# Editing a minibinder against an MpsC domain protein

The starting design is a 79-residue minibinder that lays one strand and two helices against its target, a Bacillota protein containing the MpsC domain of a Na+-translocating membrane potential-generating system. All structures and binding effects here are computed, not measured, and may be mistaken.

Target sequence: MTKERMNAIRIIDELIAYFFAQQITDINIDLDYGLSQTEISVQGPCKEEPADLDQLEDVLNSERQEELEEYYSSLLGENRNYHELNLLGALVDGADITFDNQQLSITVYRKRS

Starting binder: HSFDYLRFNLDEMEDLFDVVIRDADDDDRDRLRAAYRDFMYYFELFRDSGDPEFEEEFRAVARYFFRIFLYFFLAFADN

Predicted structure:
Amino acid sequence: MTKERMNAIRIIDELIAYFFAQQITDINIDLDYGLSQTEISVQGPCKEEPADLDQLEDVLNSERQEELEEYYSSLLGENRNYHELNLLGALVDGADITFDNQQLSITVYRKRS
Amino acid sequence: HSFDYLRFNLDEMEDLFDVVIRDADDDDRDRLRAAYRDFMYYFELFRDSGDPEFEEEFRAVARYFFRIFLYFFLAFADN
């Protein structure tokens, strides 16, 4: 349970950082902390589709690895460099990304073990 | 009463405090409100300036605030 709280915090922090990198500050966050799955959704206005959405979707839908999850969980997501997307990929099992009507929406899913 | 679902906007989170920390003692409420004020201060600096220099400070205070906020929310969801 404590591990899942920390992972939810890390996921939210990394998603917010992505939106801030796109200069999006009007952000809505949905957290569904269920018994079998955590679902986190972040949405905000975005004038132009980010160029890296296909890459982001591929990373977030990659198979999660327990060894990397434990390593990245200990880092607390404090280093701002190229492996920020790999950190999210290590914490989530899948994602739905949409860009429509000048709104960016990212929803991620994490199964409980 | 526990919350399995939470929806919020970064600007309007204070409306959730009475629901999320209803049963918390006064010291824990004060700590959460202080963390929220720090979060909003740096959020507004980052939003208004657009300066990446404030991003690191904002992320640090946001992480601290969300850790406390989600601790209370998820503690009630646990039982």

Binder residues D4 to L10 run alongside the target's strand from I27 to Y33, joined to it by backbone hydrogen bonds. The binder's second helix rests on target F20 and T25, while its third follows the target helix from R5 to F20. Each candidate is made from the parent sequence, the best design so far, and compared with it.

## F3T

What happens when F3, in the binder's opening loop, becomes threonine? The candidate scores about level with the parent sequence, which stays. The phenylalanine has no steady contact, and the smaller threonine rests against target G34, apparently adding little.

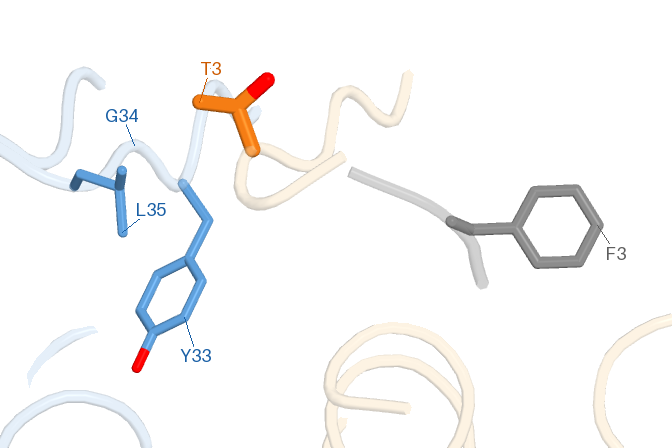
F3T near target Y33, G34 and L35, with the old side chain gray, the new one orange and target residues blue. The close-ups each come from a single predicted structure, whose polar contacts are dashed; the discussion ignores those that don't recur across predictions.

## F46Y

Does F46Y, which adds a hydroxyl in the second helix, make a difference? Predicted binding is essentially unchanged, and the edit is left behind. Both rings lie against target F20 and T25, and tyrosine also hydrogen-bonds to the F20 backbone. That bond may only repay the cost of taking the hydroxyl out of water.

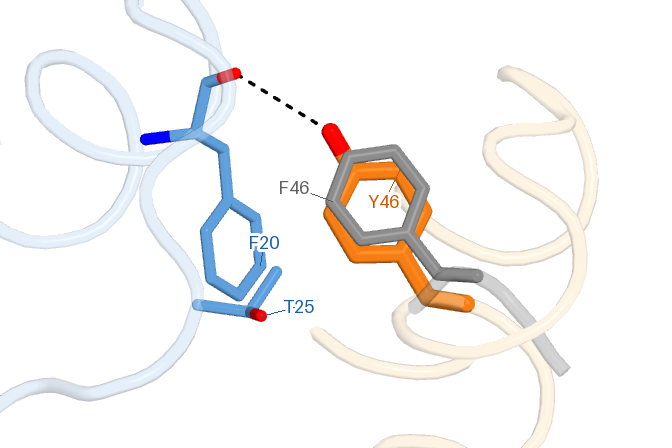
F46Y beside target F20 and T25.

## R59Q

How does the third helix respond to R59Q? The candidate is predicted to bind better and becomes the parent sequence. Arginine forms salt bridges with target D13 and E14 and touches A17. Glutamine gives up the bridges, but hydrogen-bonds to the A17 backbone and lies against A17 and F20. Farther along, binder L74 and D78 gain packing on target M1 and R5. A shorter, neutral side chain may let the helix settle more snugly, outweighing exposed charge pairs.

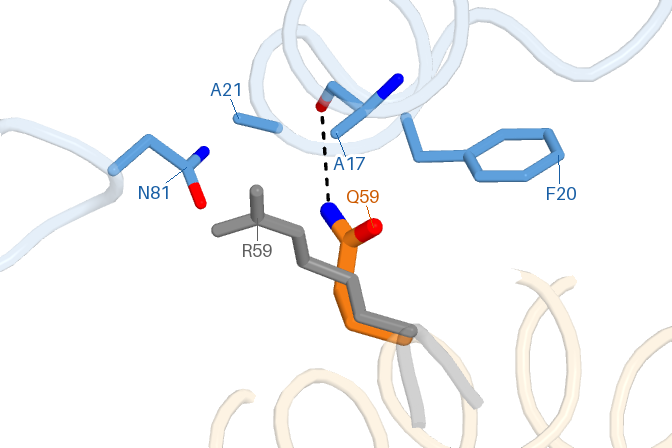
R59Q with target A17, F20, A21 and N81.

## R67W

What about tryptophan in place of R67, on the same helix? R67W scores about the same as the parent sequence and is not kept. A salt bridge with target D13 gives way to packing against M6, I9 and R10, while binder R47 gains hydrogen bonds to target T25. The gains and the loss seem to cancel.

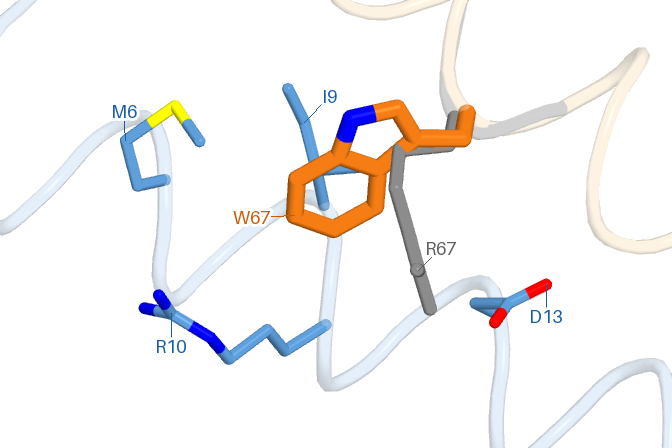
R67W with target M6, I9, R10 and D13.

## R7H and D11R

What comes of pairing R7H in the strand with D11R in the following loop? This candidate scores above the parent sequence and replaces it. R7 forms a salt bridge with target D30, whereas histidine hydrogen-bonds to D30 and the I29 backbone and also touches N28. D11 has no steady partner, but arginine reaches target D26 for a salt bridge. Positive charge plausibly suits this acidic edge, though neither edit is tested alone.

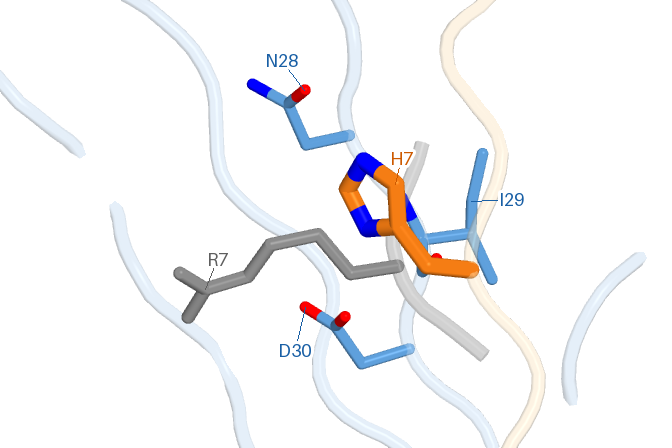
R7H beside target N28, I29 and D30.

## D78Q

Is anything changed by D78Q, near the binder's C-terminus? It is predicted to bind worse, so aspartate stays. D78 forms a salt bridge with target R5, which neutral glutamine can only lean against, and binder Y5 also loses its packing on target D30. The negative charge probably matters here.

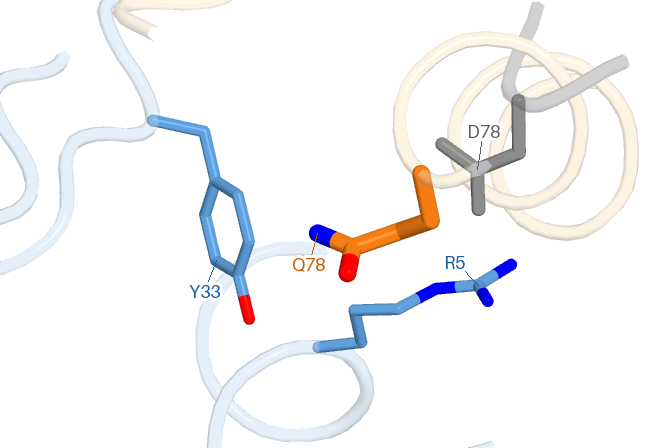
D78Q with target R5 and Y33.

## N9D

How does N9D, a swap of nearly identical shapes at the strand's end, fare? It scores below the parent sequence and is dropped. Asparagine hydrogen-bonds to target N28 and the I27 backbone. Aspartate loses those bonds and puts a negative charge near target D26. Repulsion and the missing amide donor are both likely causes.

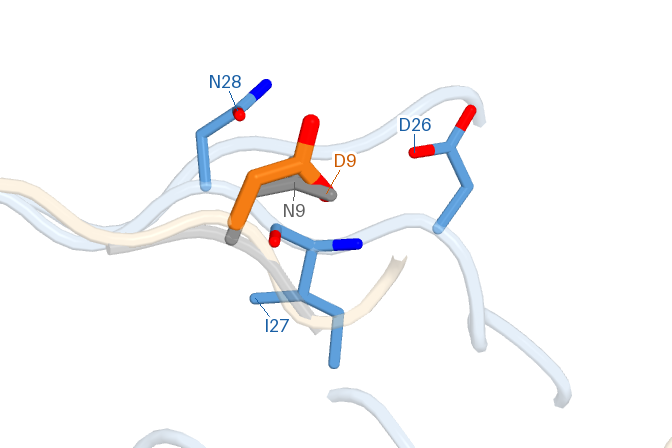
N9D beside target D26, I27 and N28.

## A35V and F46Y

What if A35V accompanies F46Y in the second helix? Predicted binding is worse, and the parent sequence stands. Neither alanine nor valine at 35 steadily touches the target. F46 meets target F20, Q23 and T25, but tyrosine keeps only T25, and binder F43 and R47 lose their hold on that residue. F46Y alone made little difference earlier, so valine may be disturbing the helix, although the parent sequence has also changed since then.

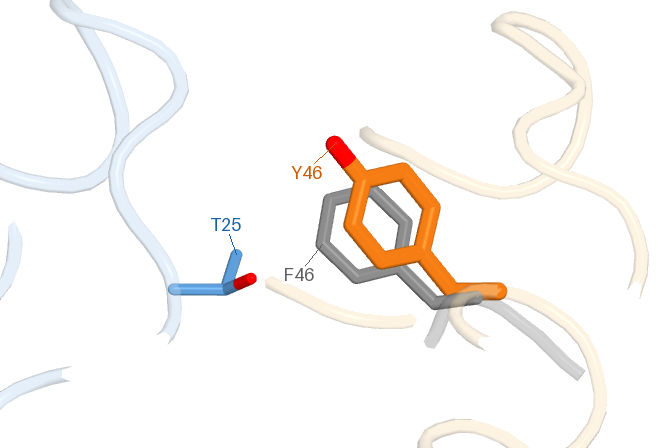
F46Y, made together with A35V, beside target T25.

## F39M

Does it matter if F39, also in the second helix, becomes methionine? The candidate scores below the parent sequence and is set aside. Neither side chain has a steady target contact, so there is no direct explanation. Binder L6 loses packing on target L31, as do H7 and N9 on N28, hinting that F39 supports the strand from within the binder.

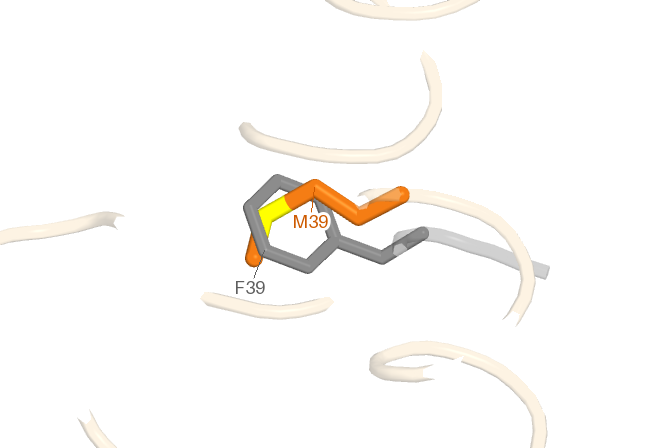
F39M, with no target residue close enough to be drawn.

## L10K and R67W

Where do L10K, just past the strand, and R67W lead together? The candidate is predicted to bind far worse and is discarded. It has no reliable modelled pose, so its contacts are unknown. In the parent sequence, L10 nestles against target F20 and I27 and pairs with the I27 backbone, while R67 forms a salt bridge with D13. Since R67W was tolerated in an earlier background, suspicion falls on placing a charged lysine in a hydrophobic patch.

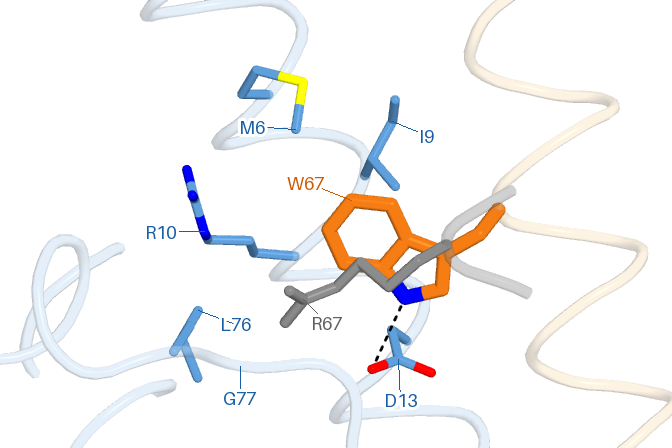
R67W, made together with L10K, near target M6, I9, R10 and D13.

## H1F and F8Y

What is the effect of H1F at the N-terminus with F8Y in the strand? The pair scores far below the parent sequence and is not kept. Position 1 has no steady contact either way. F8 packs against target I29 and shares backbone hydrogen bonding with it, but tyrosine holds no steady contact. The binder shifts, and its D4 and Y5 lose their bonds to target Y33 and D30. A hydroxyl may fit poorly in this nonpolar spot, though H1F could contribute.

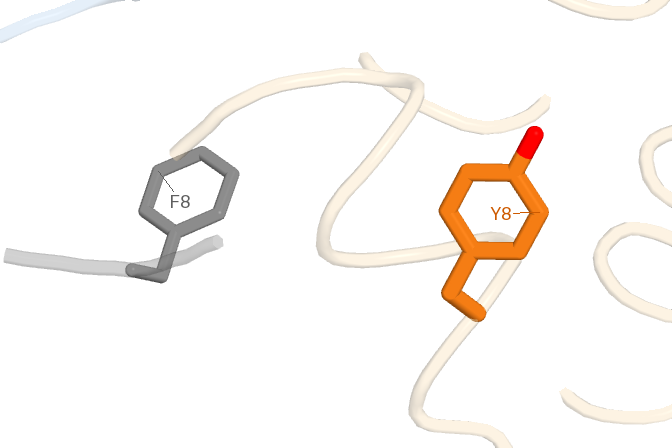
F8Y, made together with H1F, with no target residue close enough to be drawn.

## Y5K and L70V

How do Y5K in the strand and L70V in the third helix combine? Predicted binding is far worse, so neither carries forward. Tyrosine hydrogen-bonds to target D30 and covers D30 and D32. Lysine only touches D32, forming no salt bridge despite the nearby acids. Valine still meets target I9 and I12, as leucine does, but may fill the space less well. Either edit could be responsible.

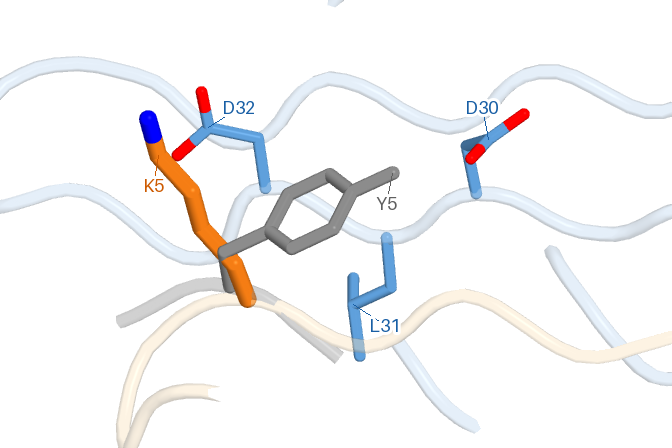
Y5K, made together with L70V, beside target D30, L31 and D32.

## F8I

What does isoleucine do at strand position 8? F8I is predicted to bind worse, and phenylalanine remains. Both residues pack on target I29 and bond to its backbone, so the contacts explain little, although binder N9 loses packing on target N28. Taken with F8Y, this suggests a site suited to a large, wholly nonpolar ring.

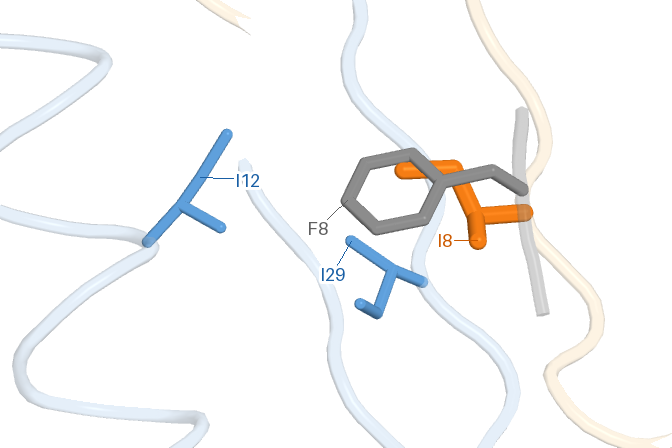
F8I with target I12 and I29.

## D4G and A60K

What follows from D4G in the strand plus A60K in the third helix? The candidate falls far below the parent sequence in predicted binding and is dropped. Glycine keeps the backbone bond to target Y33, but loses aspartate's packing there and its salt bridge with target R5. Its flexibility may also loosen the strand. A60 only grazes target R80, and lysine finds no steady partner. D4G looks the likelier cause, but is not tested separately.

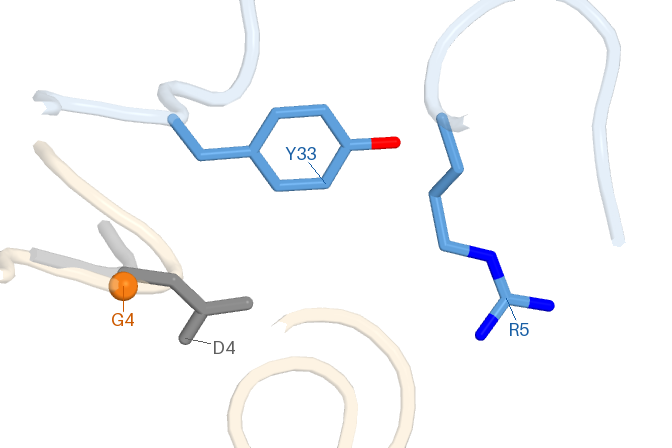
D4G, made together with A60K, near target R5 and Y33.

## D51F and L70Y

How are two new rings received, D51F in a loop and L70Y in the third helix? The design scores far below the parent sequence, which is retained. No dependable pose emerges. Beforehand, D51 just brushes target Q23, while L70 sits against I9 and I12. Tyrosine could be too bulky or polar for that site, or D51F could upset the loop.

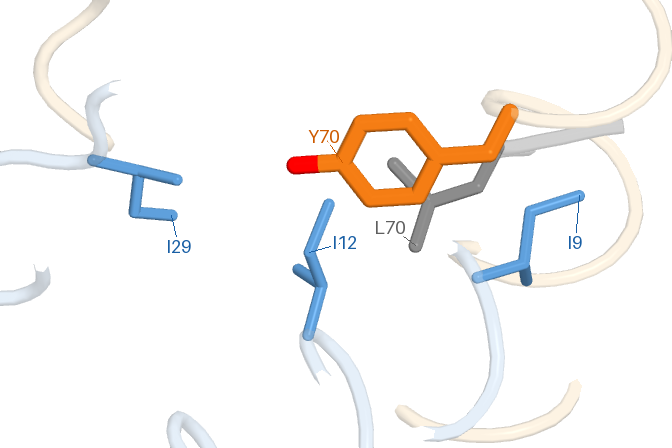
L70Y, made together with D51F, near target I9, I12 and I29.

## F66V

What does F66V, in the middle of the third helix, bring? It is predicted to bind better and becomes the parent sequence. Phenylalanine touches target I16 and F20, and valine only I16. Elsewhere, binder Y5, N9 and F58 gain contacts with target L31, D26 and T25, respectively, while binder L6, F43 and F46 lose some packing. The smaller side chain may relieve crowding, though the contacts alone do not establish this.

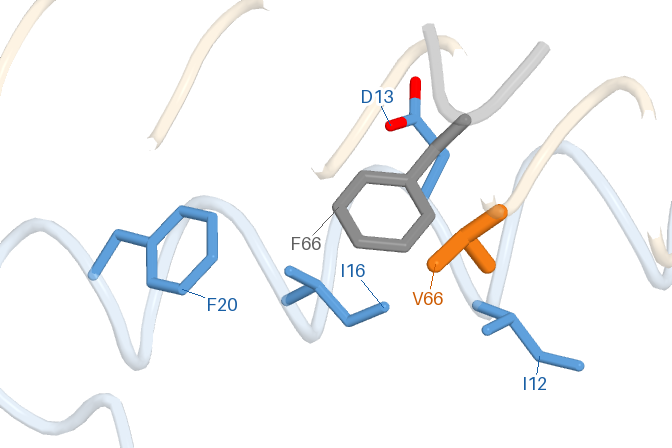
F66V with target I12, D13, I16 and F20.

## The resulting design

The best design overall carries R7H, D11R, R59Q and F66V. It is predicted to bind far better than the starting design, with a confidently modelled interface.

Final binder: HSFDYLHFNLREMEDLFDVVIRDADDDDRDRLRAAYRDFMYYFELFRDSGDPEFEEEFQAVARYFVRIFLYFFLAFADN

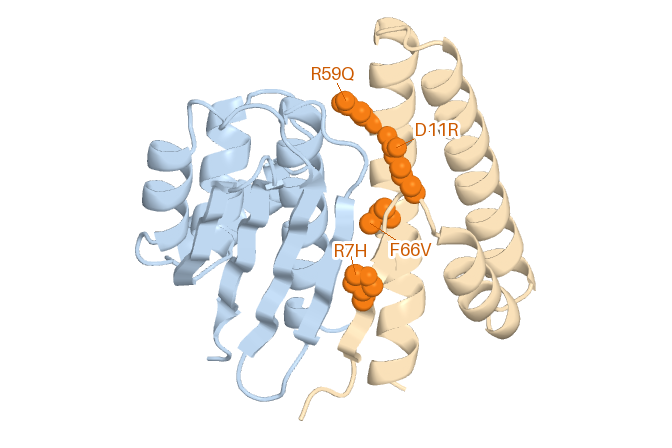
The final complex, with the target pale blue, the binder pale orange and side chains that differ from the start as orange spheres.

## What this target wants from a binder

The predictions favor a strand paired with target I27 to Y33, carrying tyrosine at binder position 5, phenylalanine at 8 and a neutral amide at 9. Histidine at 7 and arginine at 11 are favored as a pair along the acidic edge formed by target D26 and D30.

Nonpolar target residues appear to want well-fitted hydrophobic partners: binder L10 against F20 and I27, L70 against I9 and I12, and a small valine at 66 against I16. Glutamine is preferred to arginine at 59, near target F20. Among the modelled salt bridges, binder D4 and D78 meet target R5, while binder R63 and R67 meet target D13.

The predictions discourage adding an acid at 9, removing the charge at 78, or replacing F8 or F39 with nonaromatic side chains. With less certainty, because they come in pairs of edits, they also warn against glycine at 4, lysine at 5 or 10, tyrosine at 8, and valine or tyrosine at 70.